A stretch of β-strand flanked by helices poses a mixed chemical problem. Its backbone and charged side chains are comfortable in water, so a binder that covers the nonpolar groups between them must also make up for the water it displaces. Here that surface belongs to thioredoxin, a small redox protein, and the binder is a nanobody.

Target sequence: MTTTHSIPVVDDDHFTAEVLEAERPVLVDFTAAWCPPCRMMKPVLEELAAERDDLAIVQVDVEDSTITAARYGVLSMPTFILFRGGAPVTQLVGARPKRRLERELDAVL

Starting nanobody: ELQLVESGGGLVQAGGSLTVSCAASGDTSRIYIIGWSRQAPGKERELVAEINSDGDIKYADTVKGRFTISRDNAKNTLYLQMNSLKPEDTAMYYCAARARLSENALLFHWGQGTQVTVSG

Backbone model:
């Protein structure tokens, strides 16, 4: 593994500081370790994190961070929520190709 | 594009009543849920009340029995009638809509907020 960007994991205790109070928009990947579609998305998120500086990307494990997952109504994995200015801007349910994810983010950034 | 504009906030004495309004304009056809959230100083934004497209209503436990959400579809206006107000209800009140972008994608729309201050 020689050129991948590690995606930080944020838990319930750090969500406010790392996501809601962040200066940049933050894309949150609500994920679980055993979730096959979630694993498919990790390299996509690593590529986006390496290519873009207009947003931060973090992961929230829904089994470890149940308060946050419940607050935002996350019912299936993966779910992506883009936060800006302390509020959700878009919610994207399900795995998707990199190009589709980029288009969806660009529509609101 | 969808725009949400709140109005009707102000200063009110504890025990009093106030109605806030949210005028929706632009592309309202894709709204899936519309409602009110509030943010008090130093606290996270919290849901107050919402109506989904089927007309189902939810309230936060902290406002049940005191607040009533309603809408006038002819005017594209959402209302929150707040009765028996407490100092703890002091917050910026935001109109919020969730609209469908595509089958598996939602957009969240927020107004600029209207301040409600309850003096005790």
């Amino acid at each position: 593994m020689t050129t991948t960007h590690s995606i930080p994991v944020v838990d319930d205790d750090h969500f406010t500081a790392e996501v809601l109070e962040a200066e940049r928009p933050v894309l949150v990947d609500f994920t679980a370790a055993w979730c096959p579609p979630c694993r498919m998305m990790k390299p996509v998120l690593e590529e986006l994190a390496a290519e873009r500086d207009d947003l931060a990307i973090v992961q929230v494990d829904v089994e470890d961070s149940t308060i946050t997952a419940a607050r935002y109504g996350v019912l299936s994995m993966p779910t992506f929520i883009l936060f800006r200015g302390g509020a959700p801007v878009t919610q994207l349910v399900g795995a998707r190709p990199k190009r589709r994810l980029e288009r969806e983010l660009d529509a609101v950034l | 594009e969808l725009q949400l504009v709140e109005s009707g906030g102000g200063l009110v004495q504890a025990g009093g009543s106030l109605t806030v309004s949210c005028a929706a304009s632009g592309d309202t056809s894709r709204i899936y849920i519309i409602g009110w959230s509030r943010q008090a100083p130093g606290k996270e934004r919290e849901l107050v009340a919402e109506i989904n497209s089927d007309g189902d209503i939810k309230y936060a436990d902290t406002v049940k029995g005191r607040f009533t959400i309603s809408r006038d579809n002819a005017k594209n206006t959402l209302y929150l009638q707040m009765n028996s107000l407490k100092p703890e209800d002091t917050a910026m009140y935001y109109c919020a809509a969730r609209a469908r972008l595509s089958e598996n994608a939602l957009l969240f729309h927020w107004g600029q907020g209207t301040q409600v201050t309850v003096s005790g």

Every structure and binding verdict below comes from computation, and none from experiment. Each step mutates the current lead, meaning the best design so far. Mutations always refer to the nanobody, which is numbered sequentially rather than by an antibody scheme, and they lie in its third binding loop, CDR3, unless noted.

Q: Step 1 makes N104→R + L106→G + L107→I in the starting design, which has no reliably modelled position on the target and so no contacts to assign. Is the nanobody predicted to bind better with these mutations?

A: No, worse. The variant has no reliable position either. Glycine may make the loop floppier, but there are no contacts to explain the result.

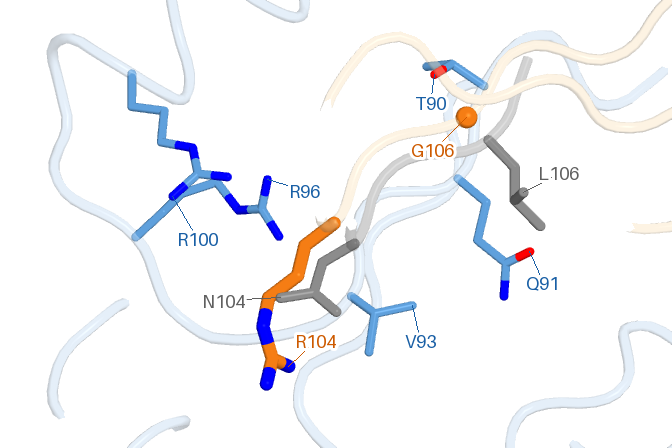
N104→R + L106→G, with old side chains in gray, new ones in orange, and target T90, Q91, V93, R96 and R100 in blue. In every panel, a dashed line is a polar contact in that particular model; the discussion ignores those that don't recur across predictions.

Q: Step 2, L106→K + F108→M, replaces two hydrophobic residues whose partners are unknown. Is this a stronger predicted binder than the current lead, or a weaker one?

A: A weaker one. Its placement remains uncertain, and the effect of adding a charge cannot be separated from that of removing an aromatic ring.

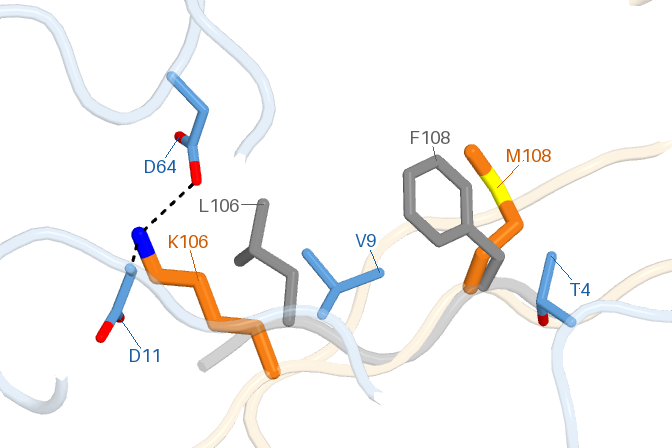
L106→K + F108→M near target T4, V9, D11 and D64, with the old binder overlaid on the new pose.

Q: Step 3 is N104→P + L107→P, again at positions without established contacts. How does it change predicted affinity?

A: It probably lowers it, and no dependable binding mode appears. Proline restricts the backbone and lacks an amide hydrogen to donate, and either property might hinder this loop.

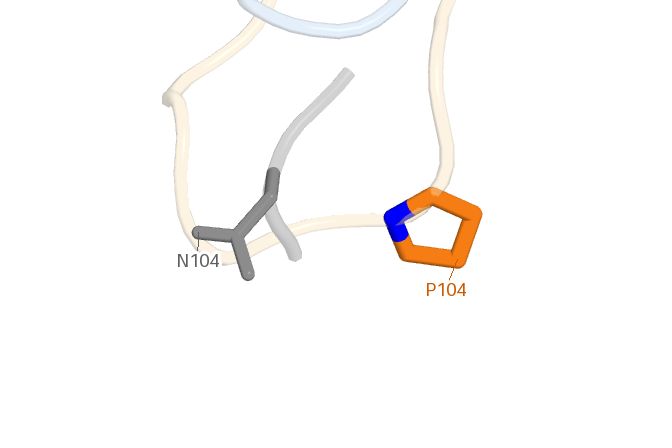
N104→P, with the old binder overlaid on the new pose and no target residue near enough to draw.

Q: Step 4, S102→Y + F108→V, adds a ring at one position and removes one at another, neither with known partners. Is it correct to say that the variant outperforms the current lead in modelled binding?

A: No, the two are on par, and the starting design stays. Since neither is placed with confidence, the tie says little about either position.

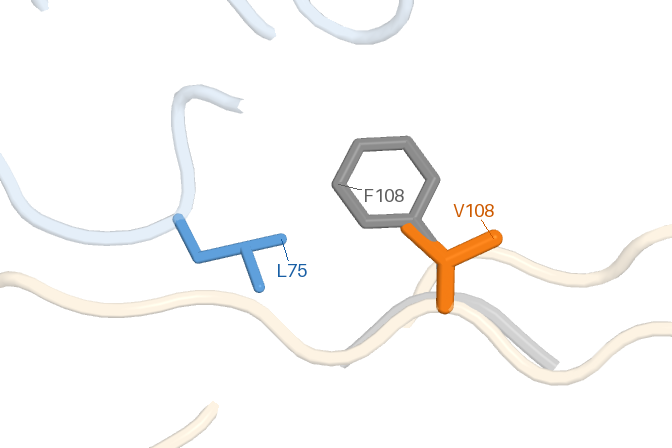
F108→V near target L75, with the old binder overlaid on the new pose.

Q: Step 5 makes N104→W + F108→Y in the same unplaced loop. True or false: the variant is expected to bind less tightly than the current lead.

A: True. Both side chains grow, yet the nanobody still finds no convincing position, so the cause stays open.

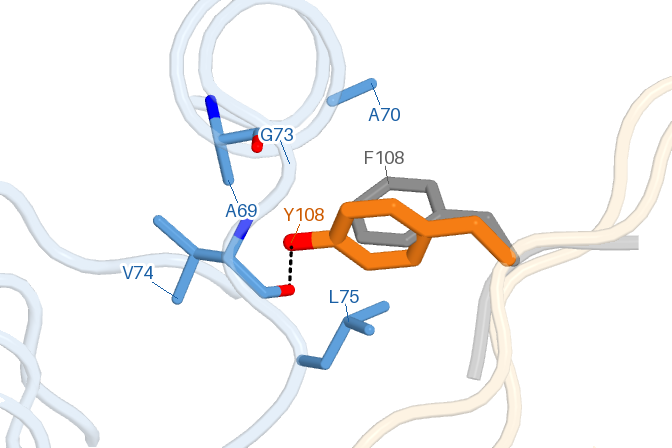
F108→Y near target A69, A70, G73, V74 and L75, with the old binder overlaid on the new pose.

Q: Step 6 is Y32→A + N104→D, the first of them in CDR1, and neither old residue has assignable contacts. Does predicted binding improve?

A: Yes, and this variant becomes the current lead. The complex now has a defined arrangement, in which binder D104 makes a backbone-to-backbone hydrogen bond with target V93 and a salt bridge with target R100. Binder A32 has no consistent contact. The new negative charge plausibly anchors the loop, although removing the tyrosine could help indirectly, so the credit belongs to the pair.

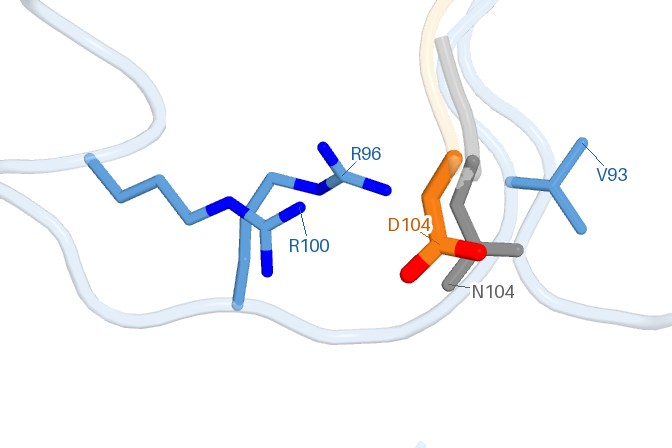
N104→D beside target V93, R96 and R100.

Q: Step 7 is D104→W + A105→N. The aspartate holds target V93 and R100, while the alanine only grazes target Q91, L92 and E104. Should we expect a stronger binder or a weaker one?

A: A much weaker one is predicted, and the defined arrangement is lost. Giving up the salt bridge for a bulky ring is a likely contributor, though the asparagine may share the blame.

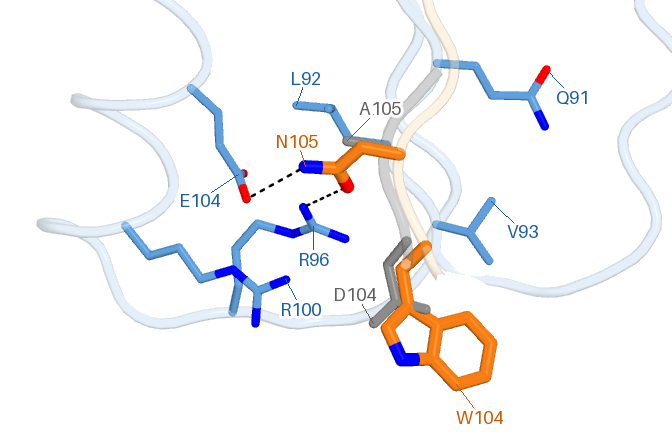
D104→W + A105→N among target Q91, L92, V93, R96, R100 and E104.

Q: Step 8 makes A105→Q alone, lengthening the side chain that brushes target Q91, L92 and E104. What happens to computed affinity?

A: It probably rises, and the mutation is carried forward. Binder Q105 lies against target L92 and E104, and hydrogen-bonds to target T90 and the backbone of target E104. Glutamine appears to reach surface and polar partners that a methyl group cannot.

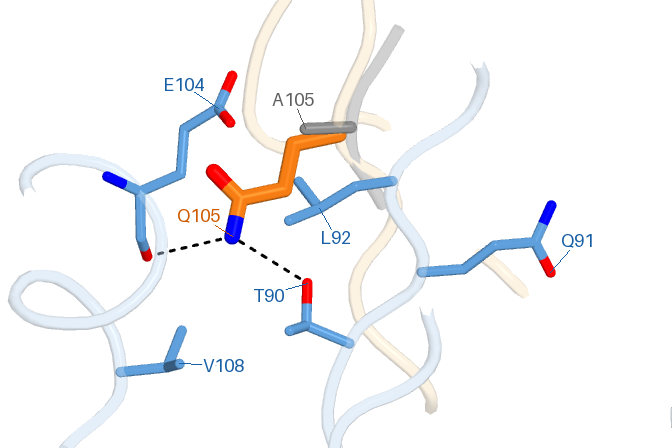
A105→Q beside target T90, Q91, L92, E104 and V108.

Q: Step 9 is F108→V. The phenylalanine rests across target P88, V89, T90 and Q91, and its backbone pairs with that of target V89. Is it fair to say that the variant beats the current lead in predicted binding?

A: No, it falls far short and can no longer be placed reliably. Valine is hydrophobic but probably too short to cover this stretch of strand. The same mutation was part of the tie in step 4, where there was no defined interface to lose.

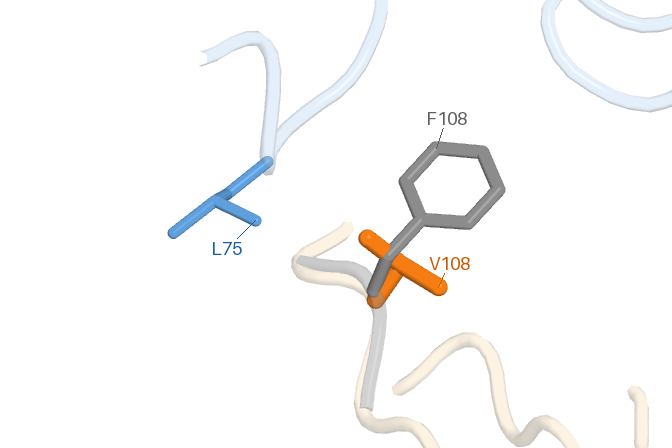
F108→V and target L75, with the old binder superimposed on the new pose.

Q: Step 10 is Q105→Y + L107→Q + F108→T. In order, the old residues touch target T90, L92 and E104; target V89; and target P88 through Q91. True or false: modelled binding becomes looser.

A: True, by a wide margin, and no trustworthy pose remains. Losing the phenylalanine may be enough, given step 9, but the other two mutations are not tested separately.

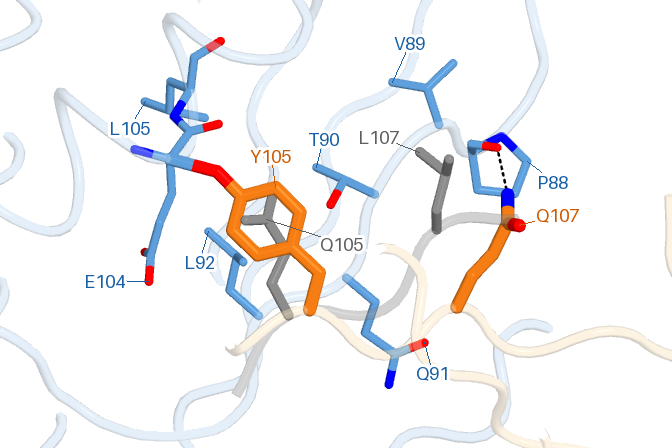
Q105→Y + L107→Q near target P88 through L92, E104 and L105.

Q: Step 11, D104→W + F108→M, replaces the aspartate that meets target V93 and R100 and the ring that covers target P88 through Q91. Is the nanobody predicted to bind better?

A: No, worse, and it docks differently. Binder W104 sits against target W34, C35, P36 and P37 and pairs backbones with target M77, while binder M108 has no lasting partner. The new contacts apparently fail to repay the loss of the old ones.

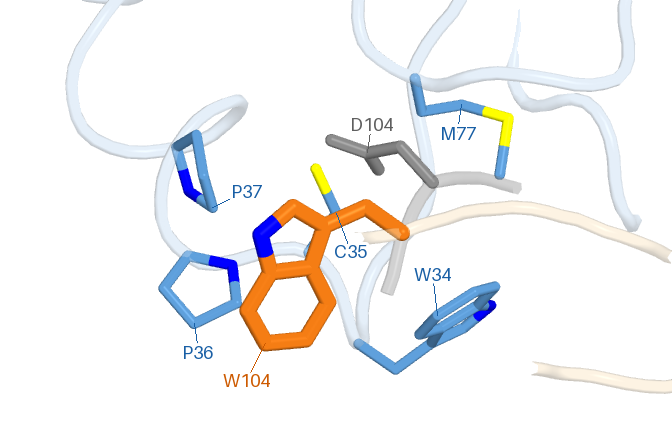
D104→W near target W34, C35, P36, P37 and M77, with the old binder superimposed on the new pose.

Q: Step 12 is Q105→I + L107→A. The glutamine hydrogen-bonds to target T90 and E104, and the leucine leans on target V89. Which describes the prediction, a stronger binder or a weaker one?

A: A weaker one. Binder I105 still contacts target L92 and E104, without the hydrogen bonds, and binder A107 scarcely reaches target V89. Between them, binder L106 loses a backbone hydrogen bond to target T90. Either mutation could account for the decline.

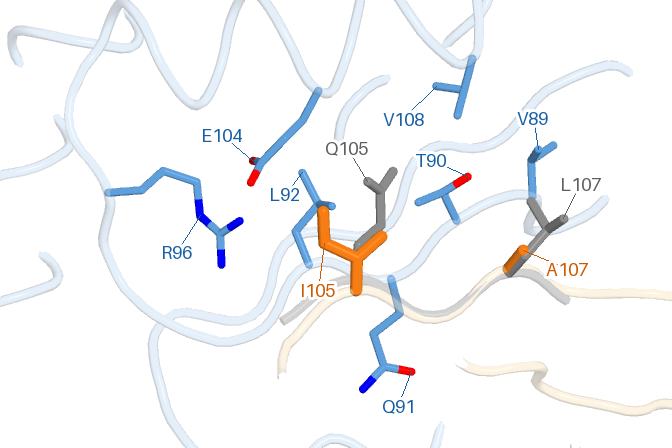
Q105→I + L107→A near target V89 through L92, R96, E104 and V108.

Q: Step 13 is L101→D + L106→D + F108→Y. Binder L101 skims target V108, binder L106 makes backbone hydrogen bonds to target T90 and Q91 and rests on the latter, and binder F108 covers target P88 through Q91. How does predicted affinity respond?

A: It probably drops sharply, and the model loses its clear placement. Two new carboxylates may be costly to strip of water, and the tyrosine hydroxyl may fit poorly, but the three effects cannot be untangled.

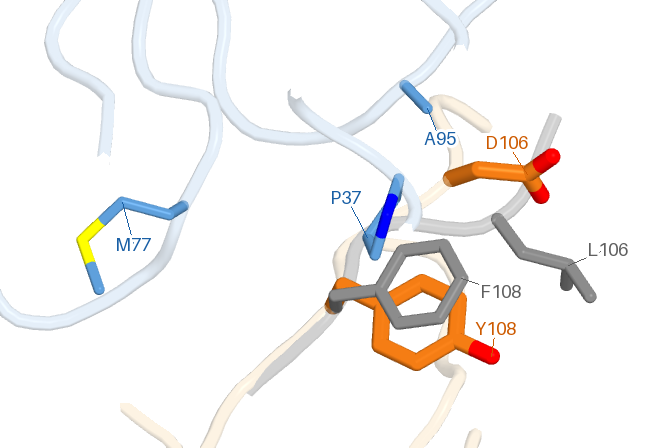
L106→D + F108→Y near target P37, M77 and A95, with the old binder superimposed on the new pose.

Q: Step 14 makes Q105→L alone, replacing the amide that hydrogen-bonds to target T90 and E104 with a hydrocarbon branch. Is it correct to expect the variant to outperform the current lead?

A: No, it is predicted to underperform. Binder L105 lies against target T90 and L92, and binder K58 gains a contact with target L75. However, the glutamine's hydrogen bonds disappear, as does the backbone bond from binder L106 to target T90. Leucine's packing seems insufficient to make up for them.

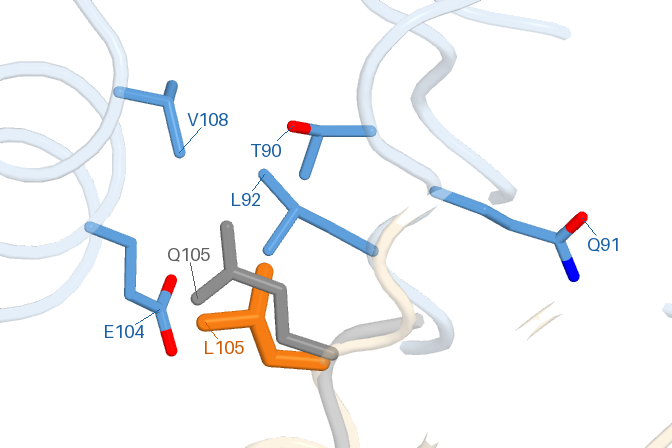
Q105→L beside target T90, Q91, L92, E104 and V108.

Q: Step 15 is R98→L, at the start of CDR3, where the arginine hydrogen-bonds to target Q91. True or false: the variant is predicted to bind less tightly.

A: True, far less tightly, with no credible pose left. One hydrogen bond hardly explains so large a change. The arginine may also support the shape of the loop, though the contacts do not show this.

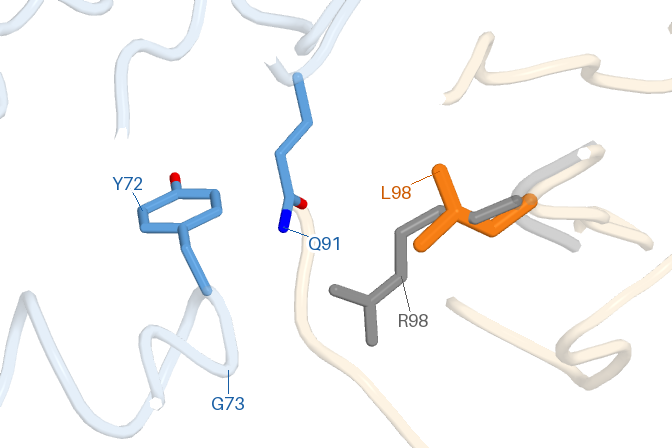
R98→L near target Y72, G73 and Q91.

Q: Step 16, D104→E + F108→Y, adds a methylene to the residue that pairs with target R100 and a hydroxyl to the ring on target P88 through Q91. Is computed binding better?

A: No, it is worse. The nanobody shifts, so that binder E104 pairs backbones with target M77 and binder Y108 meets target L75. Both mutations are chemically conservative, which suggests that exact shape matters at one or both positions.

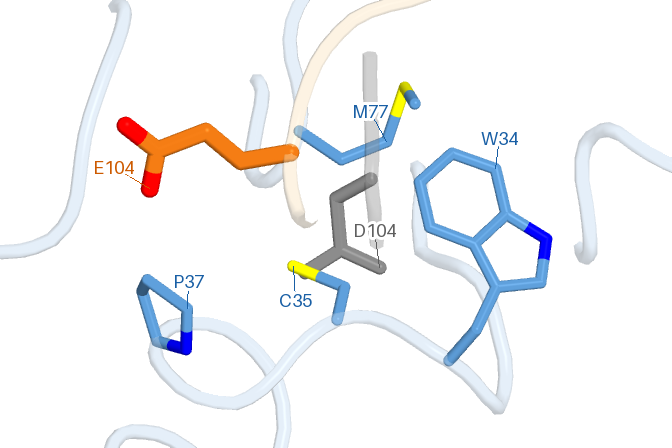
D104→E near target W34, C35, P37 and M77, with the old binder superimposed on the new pose.

Q: Step 17 is R98→K + D104→L. The arginine bonds to target Q91, and the aspartate to target V93 and R100. Is the modelled variant a stronger binder or a weaker one?

A: A weaker one. Binder K98 keeps the hydrogen bond to target Q91, and binder L104 keeps the backbone bond to target V93. The salt bridge and packing with target R100 are gone, which is the likeliest cause, although an effect of the lysine is not excluded.

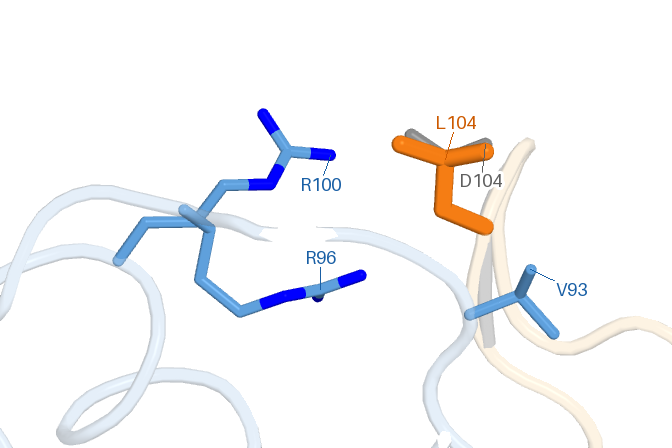
D104→L beside target V93, R96 and R100.

Q: Step 18 is R100→Q + Q105→A + L106→S. The binder's own R100 has no regular target partner, its Q105 engages target T90, L92 and E104, and its L106 engages target T90 and Q91. How does expected affinity change?

A: It probably rises, and all three mutations enter the current lead. Locally there is less contact: binder Q100 has no steady partner, A105 just brushes target Q91 and L92, and S106 keeps only the backbone bonds. Binder R98 also loses its bond to target Q91.

Elsewhere, binder D104 gains packing against target V93 and a salt bridge with target R96, and framework residue W110 meets target A87. The loop may settle more favorably, or shedding a positive charge may help it approach the target's arginines. No single mutation can take the credit.

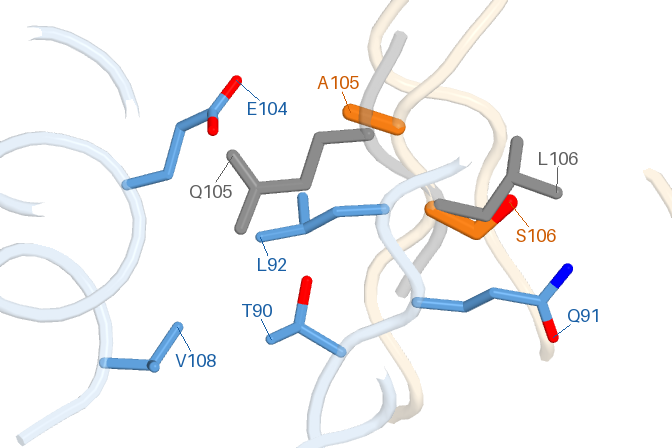
Q105→A + L106→S beside target T90, Q91, L92, E104 and V108.

Q: Step 19 is A105→I + S106→I. The alanine lightly touches target Q91 and L92, and the serine makes backbone hydrogen bonds to target T90 and Q91. Is it correct to say that the variant outperforms the current lead in predicted binding?

A: Yes, and both mutations are kept. Binder I105 fits against target L92 and E104, while binder I106 retains both backbone bonds and adds packing on target Q91. Framework residue R45 gains contact with target A87, and binder F108 gives up its contact with target Q91. Isoleucine favors an extended backbone, so the pair probably adds nonpolar contact while preserving the pairing with the strand.

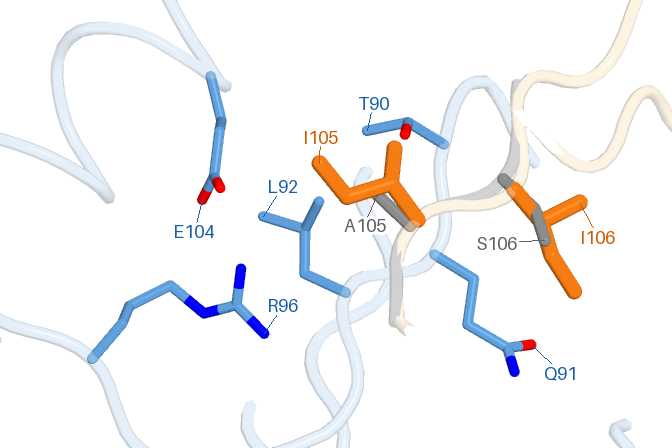
A105→I + S106→I beside target T90, Q91, L92, R96 and E104.

The step 19 variant is the best of the series and is predicted to bind far better than the start, with a confidently modelled interface. Its net mutations are Y32→A + R100→Q + N104→D + A105→I + L106→I.

Final nanobody: ELQLVESGGGLVQAGGSLTVSCAASGDTSRIAIIGWSRQAPGKERELVAEINSDGDIKYADTVKGRFTISRDNAKNTLYLQMNSLKPEDTAMYYCAARAQLSEDIILFHWGQGTQVTVSG

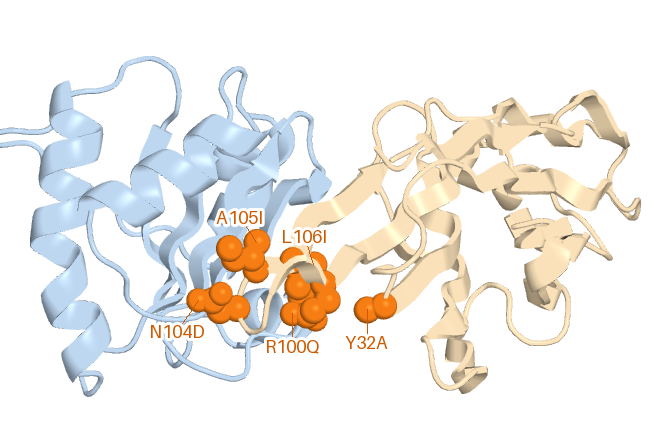
The whole final complex, with the target in pale blue, the binder in pale orange, and side chains that differ from the start as orange spheres.

On this target, the predictions favor a CDR3 that runs alongside the strand, with the backbones of binder positions 104, 106 and 108 hydrogen-bonded to target V93, Q91 and V89 respectively. At one end they favor aspartate at 104, within reach of a target arginine, which is R96 in the final model. At the other they favor phenylalanine at 108, spread over target P88, V89 and T90. The framework extends the interface: binder E44 contacts target T16 and L20 and forms a salt bridge with target R71, binder R45 meets target R71 and A87, and binder W110 covers target A87 and P88.

The middle of the loop depends more on context. Isoleucines at binder 105 and 106 rank best together, yet glutamine at 105 beats both alanine and leucine in an earlier lead, so hydrophobicity alone is a poor guide. The modelled results also support keeping binder R98 and L107. They argue against shrinking the ring at 108 or putting leucine at 98 and, more tentatively because the mutations come in groups, against replacing the aspartate at 104, placing a charge at 106, or introducing proline into the pairing segment.